Designing a minibinder for a ParB-like nuclease domain

How does a small protein grip a surface where greasy side chains lie among charged ones? It has to cover the former without leaving the latter short of water or partners. That is the problem a ParB-like nuclease domain-containing protein from a Solirubrobacterales bacterium poses for our 69-residue, two-helix binder. All structures and outcomes here are computed rather than measured, and real binding may differ.

The target: MFSSFNARATGLPILDAQADFRRARRGHRAMRVARWFTRKRGCACPLTLTDSEAGNGGVTRLEVVPLDSIVGTVEPTAQFDASFRPASETLRWRWEQIALAHRKGHALPPIVVRKRPEGYYVVDGRHRVSVARALGHRDIDAWVTGRR

The starting binder: PPWENRKKLTKKEIKELKKVHKIKRKMTAEIQKAYKDGKISKKEFRELIEAVEKIFEPIFKPYQEDILS

A model of the two together, with the target as the first chain:
Amino acid sequence: MFSSFNARATGLPILDAQADFRRARRGHRAMRVARWFTRKRGCACPLTLTDSEAGNGGVTRLEVVPLDSIVGTVEPTAQFDASFRPASETLRWRWEQIALAHRKGHALPPIVVRKRPEGYYVVDGRHRVSVARALGHRDIDAWVTGRR
Amino acid sequence: PPWENRKKLTKKEIKELKKVHKIKRKMTAEIQKAYKDGKISKKEFRELIEAVEKIFEPIFKPYQEDILS
Repeated sequence: MFSSFNARATGLPILDAQADFRRARRGHRAMRVARWFTRKRGCACPLTLTDSEAGNGGVTRLEVVPLDSIVGTVEPTAQFDASFRPASETLRWRWEQIALAHRKGHALPPIVVRKRPEGYYVVDGRHRVSVARALGHRDIDAWVTGRR
Repeated sequence: PPWENRKKLTKKEIKELKKVHKIKRKMTAEIQKAYKDGKISKKEFRELIEAVEKIFEPIFKPYQEDILS
């Protein structure tokens, strides 16, 4: 089946980051085809958190969060599918830059998430989640915002 | 929280960065074609790809904080 990681990396980060985006886009298109054959319709988007609270005045803490536990986003997005694969070519320029930075060994800023019983919802860092998943990472650094 | 007050790229900046990125991709594609066609050696191929990165890295660097967030 589809692999989330390309084992044939060239060792040239600029080219490998370009290949990373192509592979992620292929994965997204394959998901779209599969949904068509199973008669699923509508957006294959990440879950959206319904949150009536204003501001970010809750407790925050830095955690290492499993990527598989990230189930959605605080605000709706069509930029990514439910597995956070890039859904559009318009993401290429930013997405490839993030992948390049990762492949060059640069530290990326922690994402920001909100925790719920069913999983985490991304407040900030959707592109970083998408790239981390595409590179086969198991977890990601995150500020976890807690409000109740 | 720092993420709430982070400066965002303007529409003009995004448009320009997209154009720069497209040029970078075109340059890497031309180098890959030259290597595939046997016009340059493997050593030359690697050197040229690395040179592209050295050319473009400073162009993106001023915007890196927003790009990587």

Each trial mutates the baseline, the best binder so far.

Take Glu4Ser + Arg46Lys. The binder's loop residue Glu4 has no lasting contact, while Arg46, in helix 2, rests on target Leu12. What is predicted for binding? Decline, and a large one. Ser4 remains free and Lys46 still meets target Leu12, so the contacts leave this unexplained.

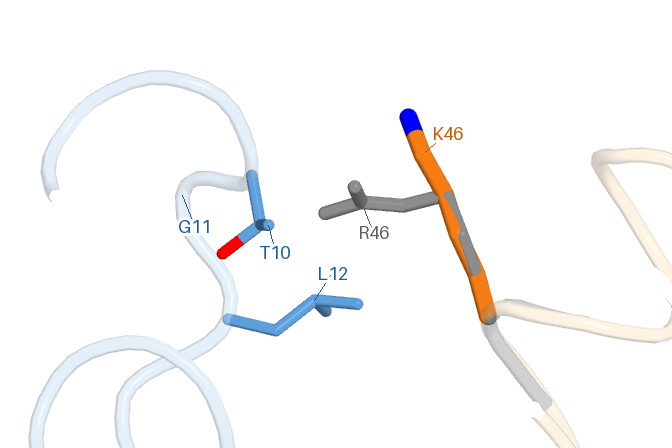
Arg46Lys, with the old side chain gray, the new one orange and target Thr10, Gly11 and Leu12 blue. Here and below, any dashes link polar atoms that lie close in one sampled model; the description keeps to bonds found in a majority of the models.

In helix 1, Lys24 touches target Ile14, and Arg25 forms a salt bridge with target Glu96. Binder Asp66 has a backbone hydrogen bond with target Arg94. Is Lys24His + Arg25Ile + Asp66Asn a predicted improvement? No, a large regression. His24 keeps its contact, but Ile25 and Asn66 only graze the target. The lost polar links may be responsible.

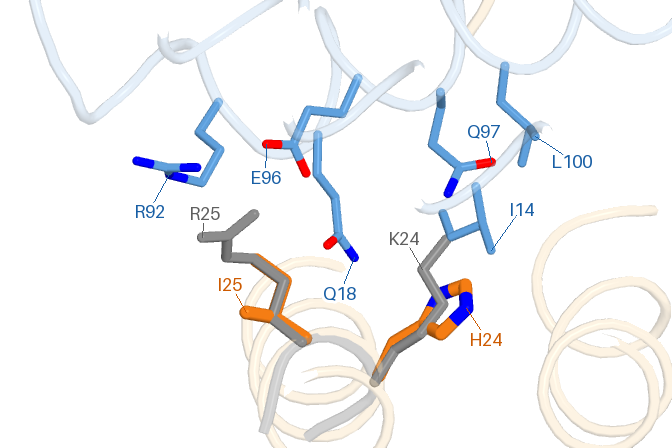
Arg25Ile and Lys24His near target Ile14, Gln18, Arg92 and Glu96.

Glu4Phe + Lys24Arg changes the free loop position and the lysine on target Ile14. Does modelled binding go up? No, it goes down. Phe4 finds no partner, while Arg24 adds a hydrogen bond to target Gln97. An exposed greasy ring might cost more than that bond repays.

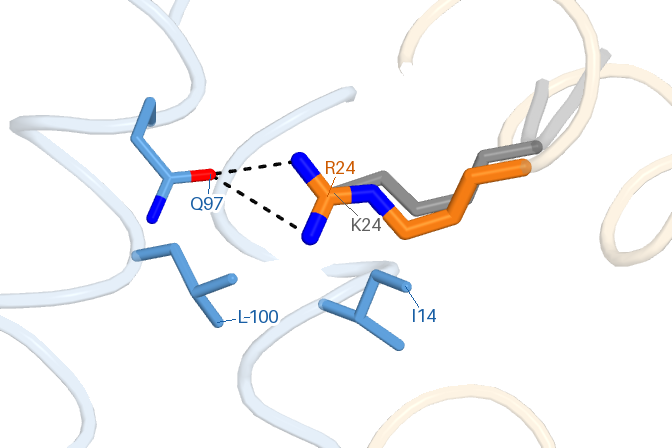
Lys24Arg beside target Ile14, Gln97 and Leu100.

Binder Leu17 lies against target Trp93, and binder Phe45 covers target Leu12 and Leu15. Tighter or looser predicted binding after Leu17Ile + Phe45His? Much looser. The model cannot place this variant reliably. Altered branching and a more polar ring may disturb both hydrophobic patches.

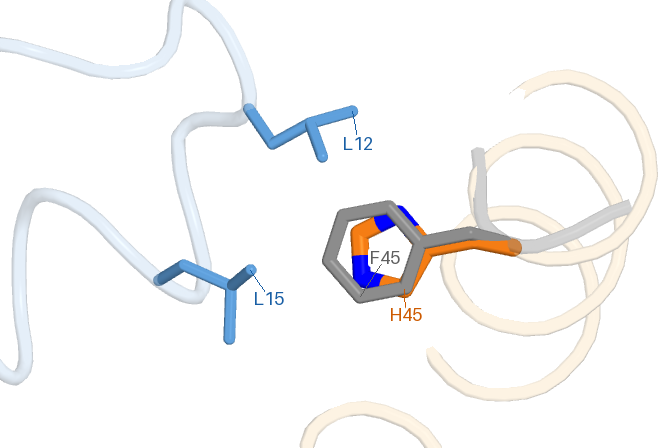
Phe45His, overlaid on the baseline pose, with target Leu12 and Leu15.

Lys24Gln + Glu50Lys alters residues touching target Ile14 and Leu12, respectively. Is binding lost in the prediction? No, it is gained, and both mutations enter the baseline. Those contacts persist, and Gln24 and binder His21 gain hydrogen bonds to target Gln97. A neutral amide may suit this partly greasy spot, though neither mutation is tested alone.

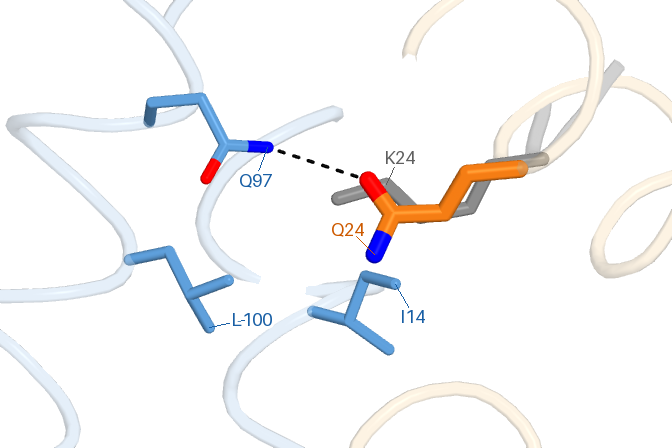
Lys24Gln beside target Ile14, Gln97 and Leu100.

The binder's Arg6 pairs with target Asp124, and its His21 touches target Trp93 and hydrogen-bonds to target Glu96 and Gln97. Does Arg6Lys + His21Asn leave predicted affinity unchanged? No, it increases, and both carry forward. Lys6 keeps the salt bridge, Asn21 keeps the Glu96 bond, and binder Leu9 and Ile14 now reach target Trp93. Closer packing around that ring may be the benefit.

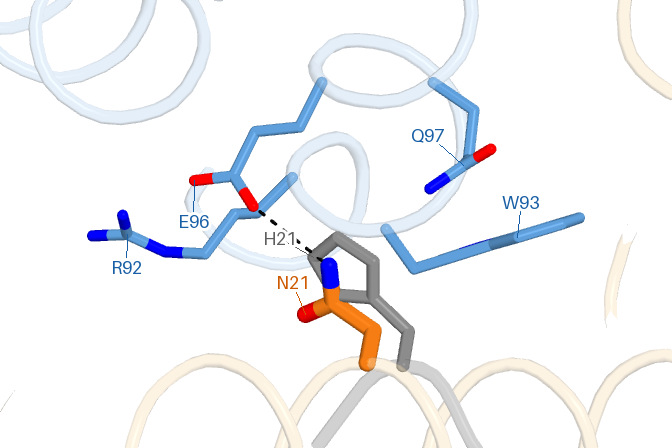
His21Asn among target Arg92, Trp93, Glu96 and Gln97.

Binder Glu53 pairs with target Lys104, Leu68 nestles among target Ile98, Ala101 and Leu108, and the Ser69 backbone bonds to target Arg94. What verdict describes predicted binding after Glu53Tyr + Leu68Gln + Ser69Glu? Decline, a steep one. Tyr53 touches target Leu100 and Lys104, but both salt bridges to that lysine vanish, Gln68 disengages and Glu69 hardly reaches the target. Lost charge pairing and an emptied hydrophobic pocket probably both matter.

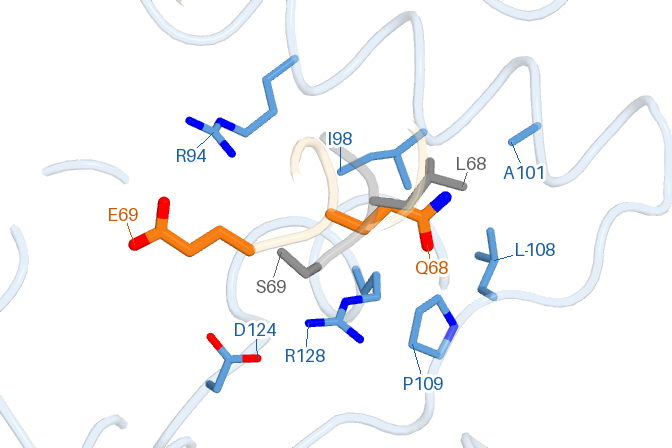
Leu68Gln and Ser69Glu with target Arg94, Ile98, Leu108 and Arg128.

The binder's Ile14, Gln24 and Phe60 touch the target's Trp93, Ile14 and Gln97, respectively. Does Ile14Leu + Gln24Tyr + Phe60Asn improve computed binding? No, it regresses sharply. Leu14 and Tyr24 keep their partners, while Asn60 trades packing for a hydrogen bond. A small amide may be a poor substitute for the ring's broad surface.

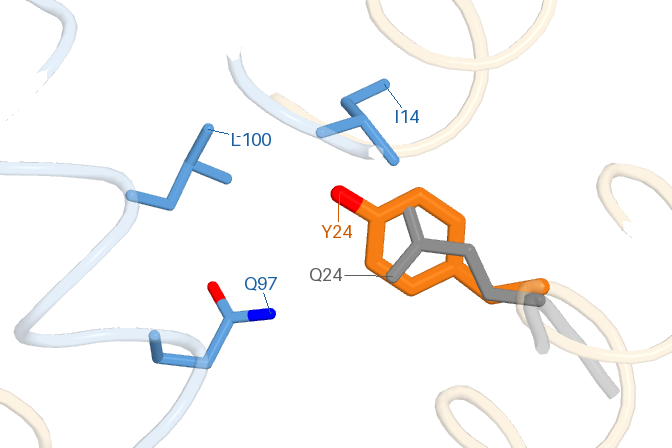
Gln24Tyr beside target Ile14, Gln97 and Leu100.

Binder Trp3 spreads over target Thr60, Val112, Trp143 and Thr145, Thr28 hydrogen-bonds to target Gln18, and Glu53 pairs with target Lys104. Is Trp3Leu + Thr28Ser + Glu53Trp expected to bind better? No, far worse. Leu3 reaches only Val112, Ser28 loses the hydrogen bond, and Trp53 offers packing without a salt bridge. Any of these losses could contribute.

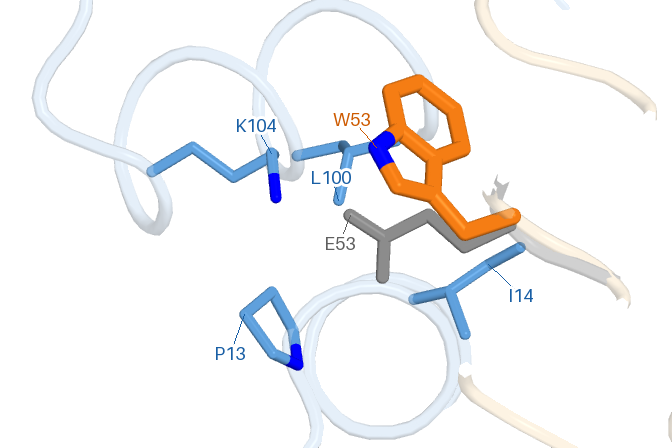
Glu53Trp near target Pro13, Ile14, Leu100 and Lys104.

Binder Arg25 now leans on target Gln18 and Arg92, Glu57 pairs with target Lys104, and Leu68 occupies its pocket. Is modelled binding tighter or looser after Arg25Gln + Glu57Asn + Leu68Ile? Looser. Gln25 hydrogen-bonds to target Arg92, and Ile68 shifts toward target Pro109 and Arg128. Neutral Asn57 cannot keep the salt bridge, one plausible cost.

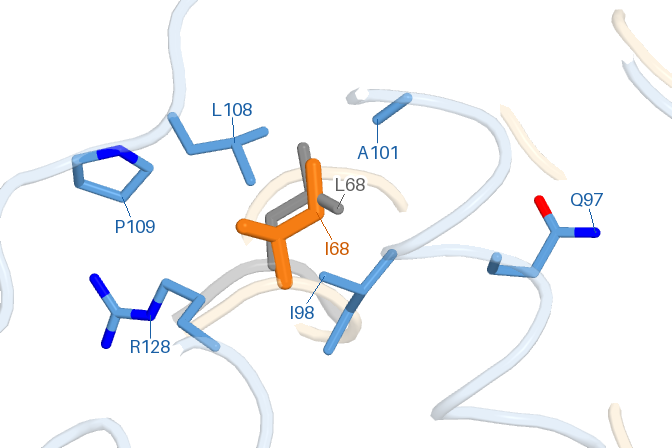
Leu68Ile among target Ile98, Ala101, Leu108, Pro109 and Arg128.

Lys6Arg + Asn21His + Glu53Asp restores the original partners of target Asp124 and Glu96 and shortens an acid facing target Lys104. Is predicted binding lost? No, it is about preserved, and the baseline stands. Arg6 and Asp53 keep their salt bridges, and His21 bonds to target Glu96 and Gln97. Conserving these polar pairings may explain the tolerance.

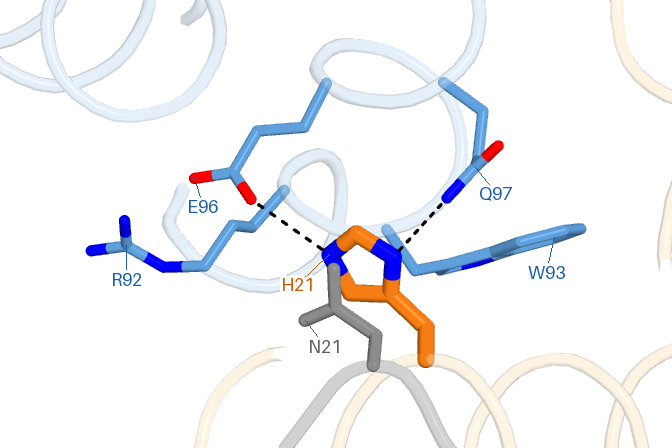
Asn21His among target Arg92, Trp93, Glu96 and Gln97.

Glu16Phe + Glu53Asp + Leu68Ile changes a helix 1 residue with no regular partner, that same acid, and the pocket leucine. Does computed affinity stay as it is? No, it rises, and all three join the baseline. Phe16 stays off the target, Asp53 holds the salt bridge, and Ile68 meets target Leu108, Pro109 and Arg128. These contacts give no clear reason for the gain.

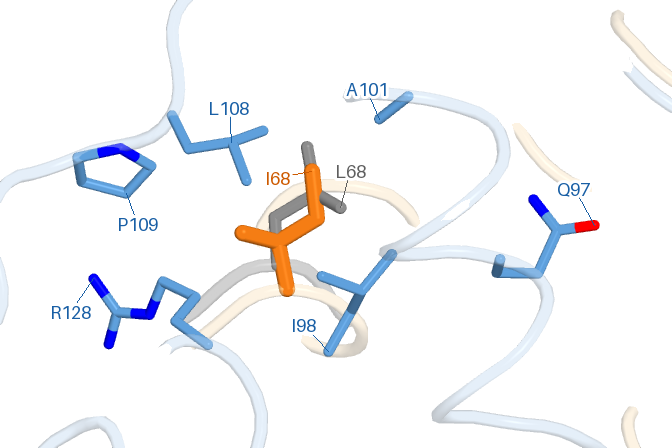
Leu68Ile with target Ile98, Leu108, Pro109 and Arg128.

Glu65Asp + Ile68Leu shortens an unengaged acid in helix 2 and replaces the isoleucine beside target Pro109. What is the predicted effect on binding? Negligible, so the baseline stays. Asp65 remains free and Leu68 returns to target Ile98 and Ala101, suggesting that the pocket accepts either isomer.

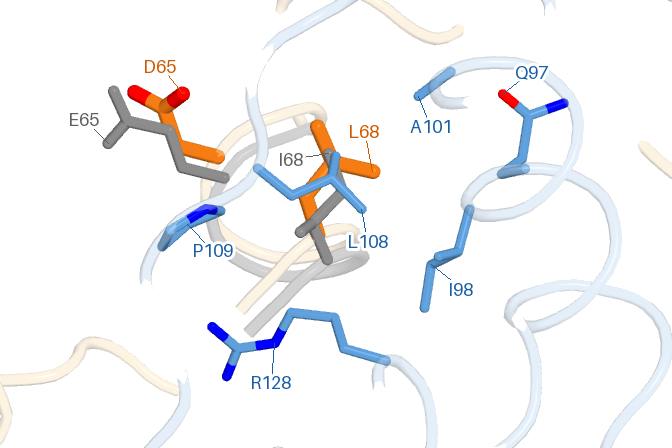
Ile68Leu and Glu65Asp with target Ile98, Ala101, Leu108 and Pro109.

Binder Arg25 lies against target Gln18 and Arg92, Gln64 skims target Gln97 and Ala101, and Ile68 sits at the pocket. Is Arg25Gln + Gln64Arg + Ile68His an improvement in the model? No, a severe regression. No dependable placement emerges, so we can only suspect that polar histidine, or a new positive charge nearby, suits the pocket poorly.

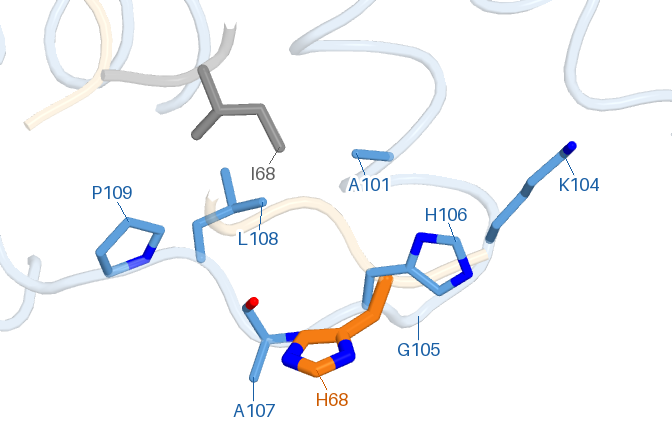
Ile68His, overlaid on the baseline pose, near target Ala101, His106, Leu108 and Pro109.

Lys6Ala + Arg25Tyr + Ile68Tyr replaces partners of target Asp124, Arg92 and Leu108, respectively. Should we expect better binding? No, the prediction is worse. Tyr25 hydrogen-bonds to target Arg22 and Arg92, and Tyr68 spans the pocket, but Ala6 loses contact. The missing salt bridge may outweigh what the rings add.

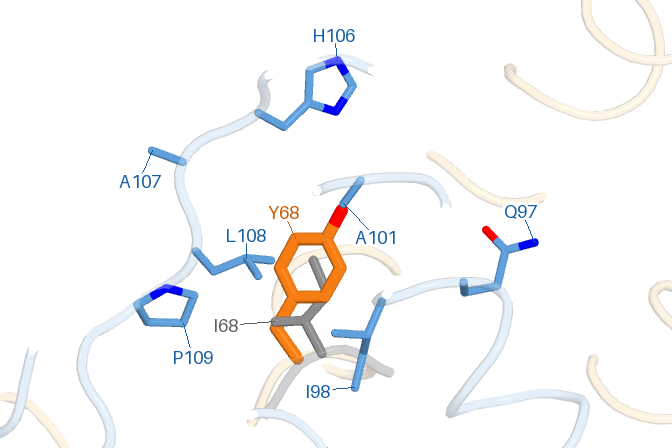
Ile68Tyr among target Ile98, Ala101, Leu108 and Pro109.

Binder Leu9 and Asn21 touch target Trp93, Asn21 also bonds to target Glu96, and Ser69 bonds to target Arg94. Tighter or looser predicted binding after Leu9Tyr + Asn21Gln + Ser69Phe? Far looser. Phe69 gains packing against target Pro109 and Arg128, but Tyr9 leaves the tryptophan and Gln21 bonds to its backbone instead of to Glu96. The larger side chains may fit poorly around that ring.

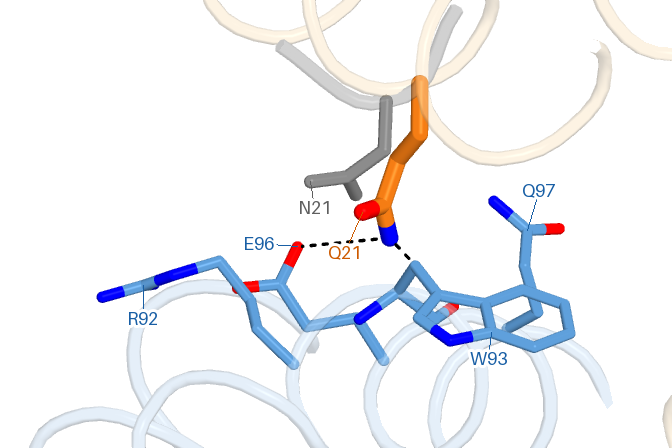
Asn21Gln among target Arg92, Trp93, Glu96 and Gln97.

The best design carries Arg6Lys + Glu16Phe + His21Asn + Lys24Gln + Glu50Lys + Glu53Asp + Leu68Ile. It is predicted to bind far better than the starting binder, with a confidently modelled interface.

Its sequence: PPWENKKKLTKKEIKFLKKVNKIQRKMTAEIQKAYKDGKISKKEFRELIKAVDKIFEPIFKPYQEDIIS

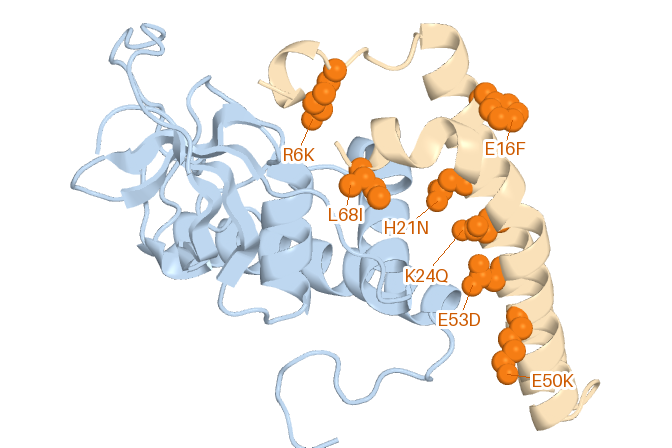
The final complex, with the target pale blue, the binder pale orange and the mutated side chains as orange spheres.

What, then, does this target want? Mutations come in groups here, so lessons about single positions are inferences. The predictions favor hydrophobic cover in four places: binder Trp3 on target Val112 and Trp143; binder Leu9, Ile14 and Leu17 around target Trp93; binder Phe45 and Ile49 on the patch formed by target Leu12 and Leu15; and leucine or isoleucine at binder position 68 against target Leu108. They also favor keeping binder Phe60 against target Gln97.

Around these patches, they favor a binder with a positive residue at 6 for target Asp124, an acid at 53 for target Lys104, asparagine or histidine at 21 for target Glu96, glutamine at 24 beside target Ile14, and threonine at 28 for target Gln18. Every variant replacing binder Arg25 fares worse, despite its closeness to the positive target Arg92. The predictions argue against making the hydrophobic anchors polar, shrinking Trp3, or giving up salt bridges in exchange for bulk.